Side-chain recognition between a minibinder and a Nitrospira DUF5069 protein

The target was a DUF5069 domain-containing protein from an unclassified Nitrospira, and the sequence used may represent a single domain of it. Its binding site combined an acidic helical surface with neighboring loops, and the binder was a helical miniprotein of 78 residues. All structures and outcomes described here were computed, and none was measured.

Target sequence: MLPFCPDNKVMTKRMTTESSQDWRSQLRDIYEQAVHRFEQGRRGLEPVVGHEALAFLDSIGTSAQELYDFVEDWVEDGEPDFESVAAMTDVRRAYFLTVQEGKPSNTVIPSATLPSGYAEMGGYRWLPRIIAKARAKLRGELAPDIMFGCGADRPFLRSVNMEPAEFLKTVWDAGTDDRAILDAVQQKAVPVSADQGVRHD

Starting binder sequence: GELTFEELLRLAADPGNNEAILDYLRRQTAEERYEIKRPTRHAMQILGSDPVIHAALTNLGRLVDEADAEERARQAAQ

This is the structural model for those sequences.
């Protein structure tokens, strides 16, 4: 927890603004460079992401493979955009720095142990699998062959009116309580009359 | 001719086909191998908890990586 100084408006603004903006700006620079390299025809972690980015990515709890997968999907499929990438990364970064105290896990969840994509929870096919992926993403324990926010995750989340980062935060708040996750999904999936206007607040 | 991702995955379910698959992949460009690797990774996201499918996807992905590594080594030696 950062120290708080309520007696100085400038000091308070400076502390809040600098901390929250610096890592996101660095991530944007790295992401945009990787997109450019990929568009030029480079492939693979080192040619696209570069060894120079690794220390920074580690410091915010992400990895070259995770960034590469986002960049690849953006160039190939047109999503996720940087704002979605940054939002997901923000949730993982917060978990890494607070819950894990900046210490990486030494566990990787084997991809073969994830629930089937056909498994259901509360009538939602895919939900058991994306919950397990979200938990692994939060802990930094995803296998390199698995992407949170992939081309199957994104359509599922759209069908229940949730953003990927919003889902990560829901799973974080629920801990091991699958019912709390199901309740949140059910609440978000219910259309508001006429315009399906579930507000993103 | 050219093999589809589905044909390659079907072949990869049997390790006895590994050398034939690898010979095929060696004749592809890096871009053509990428077009195999991408759907392999996508299928793992959806179907990878089925043990038979998981094994075939893992094997095909490994063979693509092997062909890529051989090409990189050959280029580095030149």
């Amino acid at each position: 927890m950062l120290p708080f100084c309520p007696d100085n408006k400038v000091m308070t603004k400076r502390m809040t603004t600098e901390s929250s903006q610096d890592w996101r700006s660095q991530l944007r620079d790295i992401y945009e460079q990787a997109v450019h390299r990929f568009e030029q025809g480079r492939r693979g972690l080192e040619p696209v992401v570069g060894h120079e980015a690794l220390a920074f990515l580690d410091s915010i709890g992400t990895s070259a493979q995770e960034l590469y997968d986002f960049v690849e999907d953006w160039v190939e499929d047109g999503e996720p955009d940087f704002e979605s990438v940054a939002a997901m990364t923000d949730v993982r970064r917060a978990y890494f720095l607070t819950v894990q105290e900046g210490k990486p896990s030494n566990t990787v969840i084997p991809s073969a142990t994830l629930p089937s994509g056909y498994a259901e929870m509360g009538g939602y096919r895919w939900l058991p699998r994306i919950i397990a992926k979200a938990r692994a993403k939060l802990r930094g324990e995803l296998a390199p062959d698995i992407m949170f926010g992939c081309g199957a995750d994104r359509p599922f989340l759209r069908s229940v009116n949730m953003e990927p980062a919003e889902f990560l935060k829901t799973v974080w708040d629920a801990g091991t309580d699958d019912r709390a996750i199901l309740d949140a999904v059910q609440q978000k999936a219910v259309p508001v009359s006429a315009d399906q206007g579930v507000r993103h607040d | 001719g050219e093999l589809t991702f589905e044909e390659l995955l079907r072949l990869a379910a049997d390790p006895g086909n590994n050398e034939a698959i690898l010979d095929y992949l060696r004749r592809q460009t890096a871009e053509e191998r990428y077009e195999i690797k991408r759907p392999t990774r996508h299928a793992m996201q959806i179907l990878g908890s089925d043990p038979v499918i998981h094994a075939a996807l893992t094997n095909l992905g490994r063979l693509v990586d092997e062909a890529d590594a051989e090409e990189r080594a050959r280029q580095a030696a030149q």

In the starting model, the binder's third helix ran from the target's acidic residues D69, E72, D73 and D77 to the region around R129 and the loop containing D145 and M147. Its fourth helix met target S111 and A112. Each round made one or two replacements in the working design, the best up to that point, and compared the result with it.

Round 1 combined L47→M and G48→Q at the end of the third helix. Binder L47 had rested against target Y118, while G48 had only grazed S111, A112 and R129. The pair was predicted to be deleterious, and the variant had no reliable docked arrangement. Glutamine may have crowded a space left open by glycine, or flexible methionine may have fitted Y118 less well, but the two effects could not be separated.

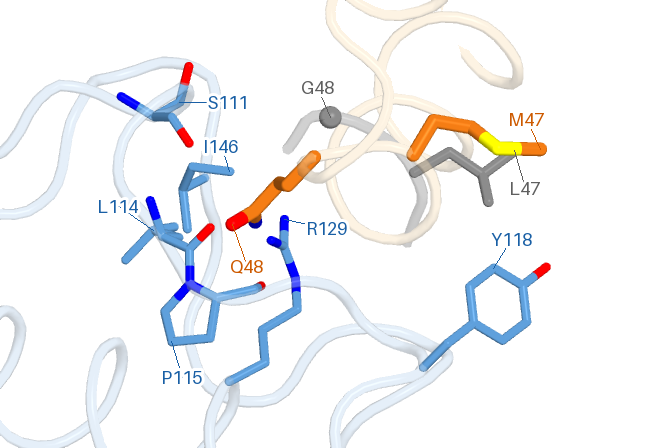
L47→M and G48→Q are overlaid on the earlier pose near target S111, Y118 and R129, with old side chains in gray, new ones in orange and target residues in blue. In every panel, a dashed line is a polar contact in that particular model; the description keeps to bonds found in a majority of the models.

Round 2 made the replacement H54→Q in the fourth helix, where histidine had hydrogen-bonded to target S111 and packed against A112. The variant was predicted to bind much more weakly, and its position on the target became uncertain. Glutamine can also form hydrogen bonds, so polarity alone was evidently insufficient. Its long, flexible side chain may have placed the amide poorly for S111.

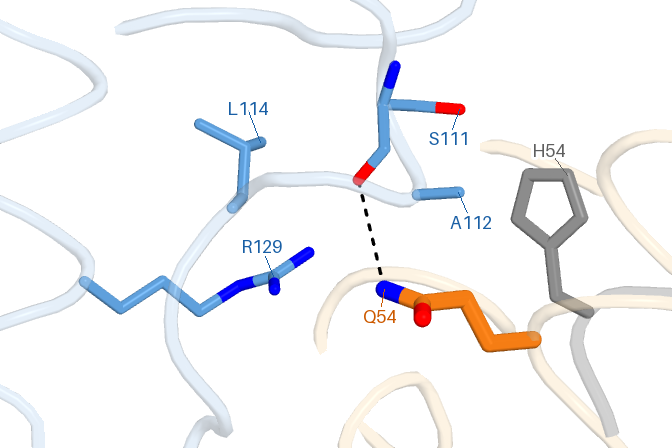
H54→Q is shown with target S111, A112, L114 and R129.

In round 3, M44→Q was paired with Q45→E in the third helix. Both original residues had hydrogen-bonded to target R129 through their own backbones. M44 also lay against D145, while Q45 bonded to the backbone of D145 and M147 and packed on I146 and C150. This combination was predicted to be severely damaging, with no dependable model of the complex. Glutamate keeps the shape of glutamine but cannot donate a hydrogen bond to a backbone carbonyl, and it would bring negative charge near D145. That offered a plausible reason, although the loss of methionine packing may also have contributed.

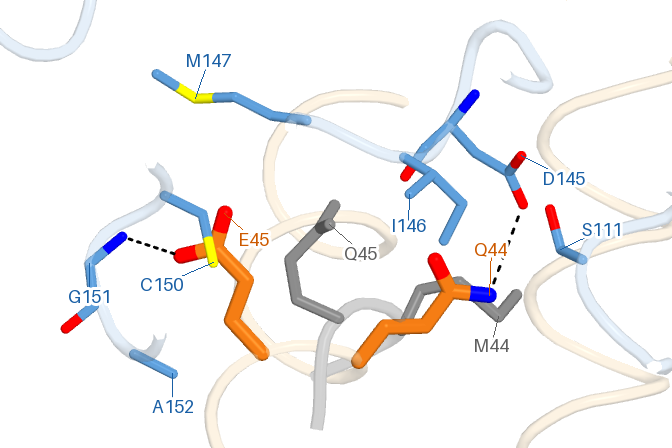
M44→Q and Q45→E are shown with target D145, I146, M147 and C150.

Round 4 tested Y34→L, earlier in the same helix. The tyrosine had packed against target F38, R43 and E72 and had hydrogen-bonded to E72. The leucine variant was predicted to bind far worse and could not be placed with confidence. Leucine lacks both the flat ring and the hydroxyl, so it probably could neither cover the same surface nor satisfy the carboxylate.

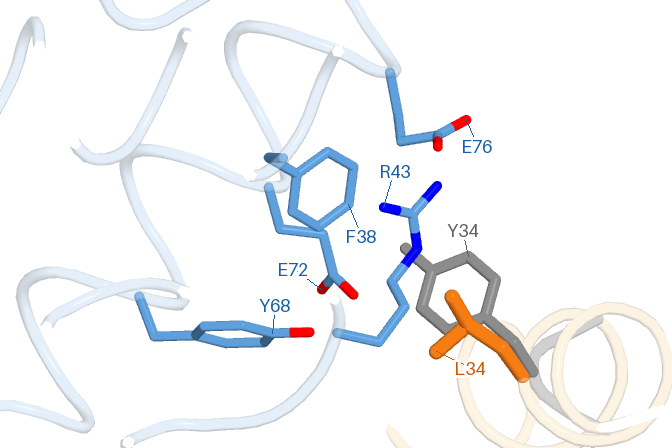
Y34→L is overlaid on the earlier pose beside target F38, R43 and E72.

Round 5 introduced R41→Y at a third-helix position where arginine had formed a salt bridge with target D69. The replacement was predicted to be strongly deleterious, and no convincing complex emerged. Tyrosine offers size and a hydrogen-bond donor but no positive charge, which likely made it a poor partner for this acidic surface.

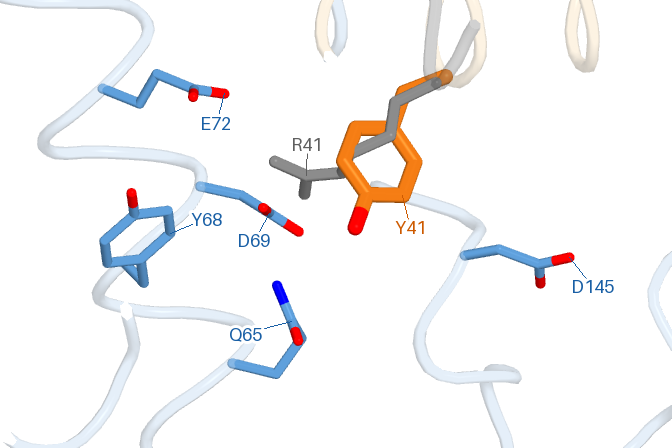
R41→Y is overlaid on the earlier pose near target Q65, D69, E72 and D145.

Round 6 tried R41→G, removing the side chain that had paired with target D69. Much weaker binding was predicted, again without a settled pose. Since both a bulky residue and the smallest one fared badly, loss of the arginine's interactions was a simpler explanation than crowding. Glycine may additionally have loosened the helix.

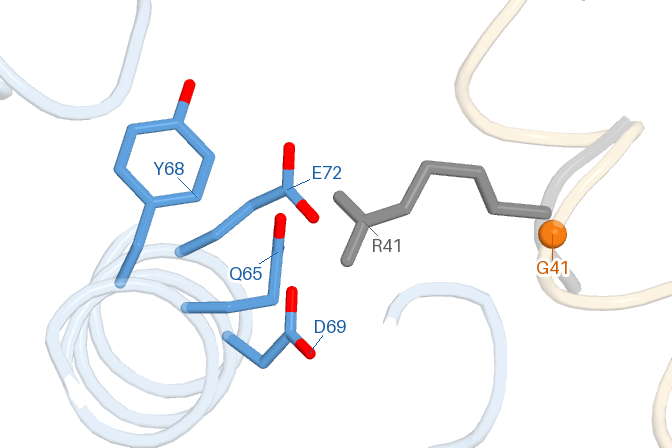
R41→G is overlaid on the earlier pose near target Q65, Y68, D69 and E72.

Round 7 made E2→R in the loop at the binder's amino terminus, where the glutamate had no persistent contact with the target. The replacement was predicted to be beneficial and entered the working design. Arginine made no lasting contact either, so the interface did not explain the gain. A more positive binder might suit the acidic site, but this remained conjecture.

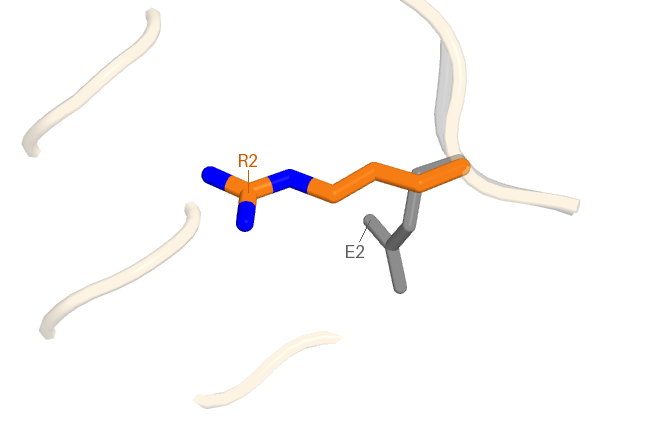
E2→R is shown with no target residue close enough to be drawn.

Round 8 joined Y34→N with R41→K. In the working design, Y34 packed on target R43 and E72 and hydrogen-bonded to the latter, while R41 paired with D69 and also bonded to the backbone of P144. The double variant was predicted to bind far more weakly and had no trustworthy pose. Asparagine was probably too short to stand in for tyrosine, and lysine, though positive, lacks the broad guanidinium group that can engage several acceptors at once. Either change could have been responsible.

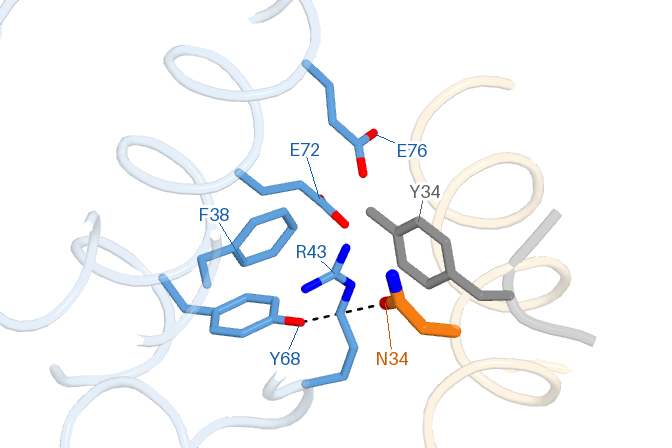
Y34→N is shown with target F38, R43, E72 and E76.

Round 9 examined H54→N, at the histidine that bonded to target S111 and lay against A112. This variant was predicted to bind much more tightly and became the working design. Asparagine kept both interactions, so the contacts alone did not account for the size of the gain. Its amide nitrogen can sit about as far from the backbone as the nearer ring nitrogen of histidine, whereas that of glutamine lies one carbon farther out. The position therefore seemed to favor a compact polar group with the appropriate reach.

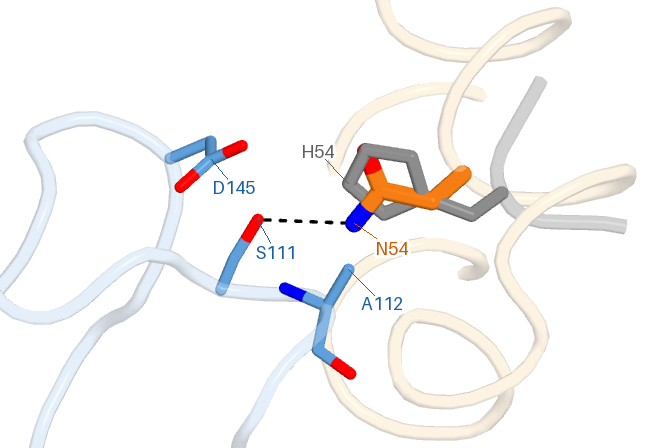
H54→N is shown with target S111, A112 and D145.

Round 10 combined Y34→F with S49→T. Y34 had made its usual contacts with target R43 and E72, and S49, in the loop after the third helix, had brushed S111, A112, R129 and the stretch from L114 to G117. Together the replacements were predicted to be highly damaging, leaving the binding mode unresolved. Phenylalanine retains the ring but loses the hydroxyl that bonded to E72, while threonine adds a methyl group in what may be close quarters. The result was consistent with a need for the hydroxyl but did not isolate it.

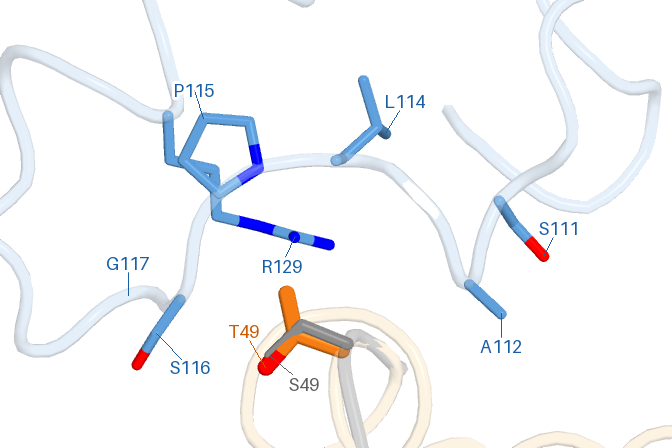
S49→T is overlaid on the earlier pose near target S111, A112, L114 to G117 and R129.

Round 11 tested Q45→H. Besides its backbone bond to target R129, the glutamine had bonded to the backbone of D145 and M147 and packed on C150. The histidine variant was predicted to bind much worse, and no reliable placement was found. A rigid ring probably could not present a donor and an acceptor to the target loop as the glutamine amide did.

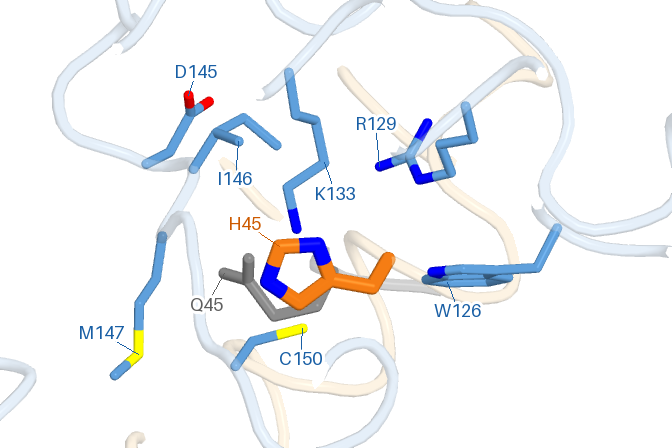
Q45→H is overlaid on the earlier pose among target R129, D145, I146, M147 and C150.

In round 12, Q45→N shortened the same side chain, which had reached target D145, M147 and C150, by one carbon. This too was predicted to be strongly deleterious. The modelled asparagine kept the backbone bond to R129, the bond to the M147 backbone and the packing on C150, but lost the bond to the D145 backbone. The shorter amide apparently could not span the loop. The exchange of glutamine for asparagine thus depended on location, since position 54 had favored the shorter of the two.

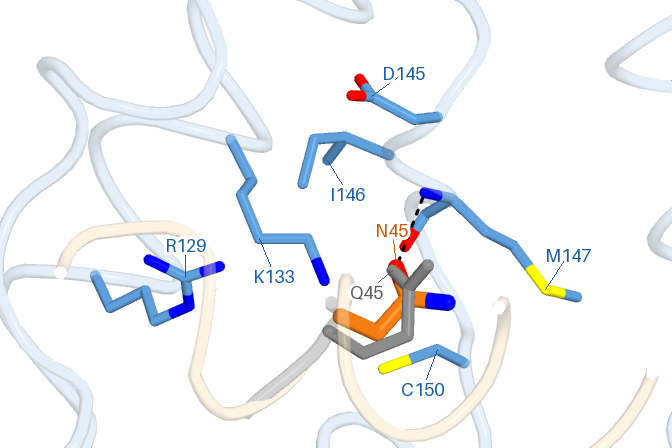
Q45→N is shown with target R129, D145, M147 and C150.

Round 13 paired R38→P with Q45→F. Binder R38, in the third helix, had formed salt bridges with target E72, D73 and D77 and packed against E72 and E76, while Q45 had engaged R129 and the D145 loop. Far weaker binding was predicted, and the variant lacked a credible pose. Proline removes the charge and tends to distort a helix, and the phenylalanine side chain cannot supply the amide's hydrogen bonds. Both were plausible causes, and their shares were unknown.

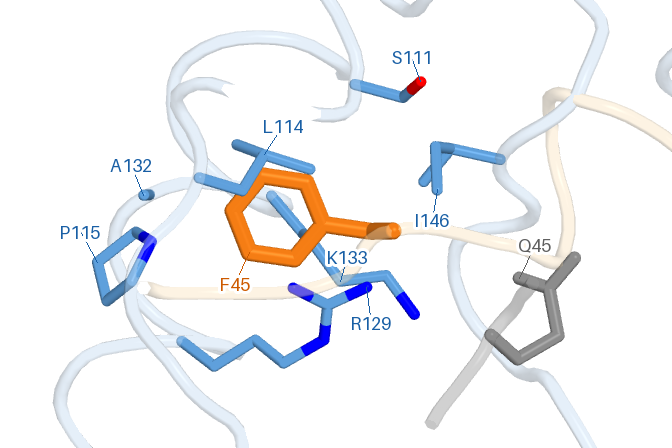
Q45→F is overlaid on the earlier pose near target R129, K133 and I146.

Round 14 made H42→N in the third helix and V52→E in the fourth. Neither original residue had touched the target consistently. The pair was predicted to be advantageous, and both replacements were carried forward. The new side chains also stayed clear of the target, but binder R41 now packed against target D145. A small adjustment of the helix may have helped, though it could not be assigned to either replacement. The added glutamate also argued against a simple rule that more positive charge was always better.

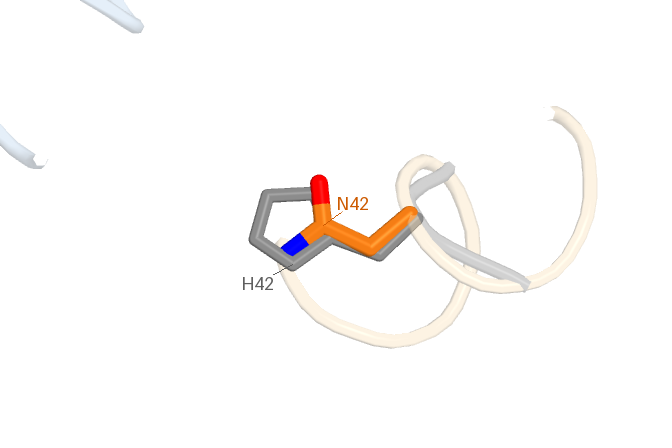
H42→N is shown with no target residue within drawing range.

Round 15 combined E35→K in the third helix with R72→A in the fourth. Binder E35 had no stable target contact, and binder R72 had only glanced against target R43 and P47. The variant was predicted to bind better and became the working design. Neither new residue made a sustained contact. Removing a negative charge near the acidic surface, or a positive one near R43, may have eased repulsion, but the contacts established neither explanation.

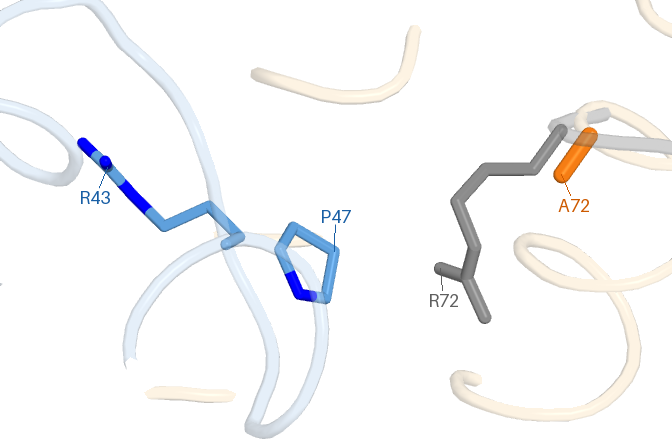
R72→A is shown with target R43 and P47.

The best design overall was the product of round 15, carrying E2→R, E35→K, H42→N, V52→E, H54→N and R72→A. It was predicted to bind much more tightly than the starting design, and its interface was modelled with confidence.

Final binder sequence: GRLTFEELLRLAADPGNNEAILDYLRRQTAEERYKIKRPTRNAMQILGSDPEINAALTNLGRLVDEADAEEAARQAAQ

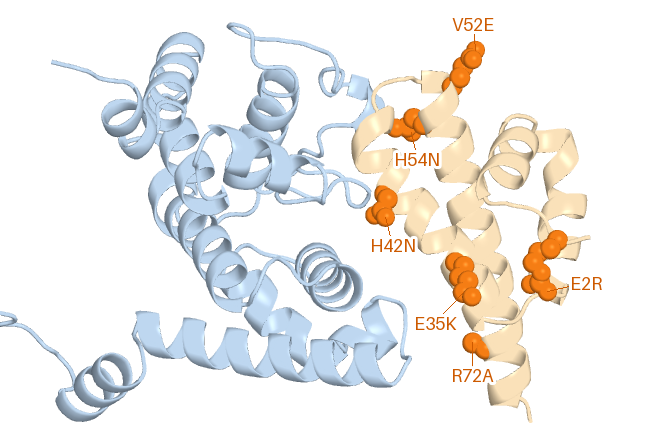
The final complex is shown with the target in pale blue, the binder in pale orange and the side chains that differ from the start as orange spheres.

For this target, the predictions favored an interface carried by binder positions 34, 38, 41, 44, 45 and 54. On the acidic side, they favored tyrosine at 34, packing on target R43 and E72 and hydrogen-bonding to E72 and E76, and arginine at 41, engaging D69, D145 and the P144 backbone. Arginine at 38 complemented E72, D73 and D77, and methionine at 44 packed on D145, although neither was varied alone. The target's loops favored amides of particular lengths: glutamine at 45 to span the backbone of D145 and M147, and asparagine at 54 to meet S111 and A112.

The predictions argued against leucine at 34, uncharged residues at 41, asparagine or histidine at 45 and glutamine at 54. Paired replacements also suggested caution with other substitutes at 34 and 45, lysine at 41, proline at 38 and added bulk at 48 or 49. Apart from the change at 54, the predicted gains came from positions with little or no target contact, with the central side chains left intact.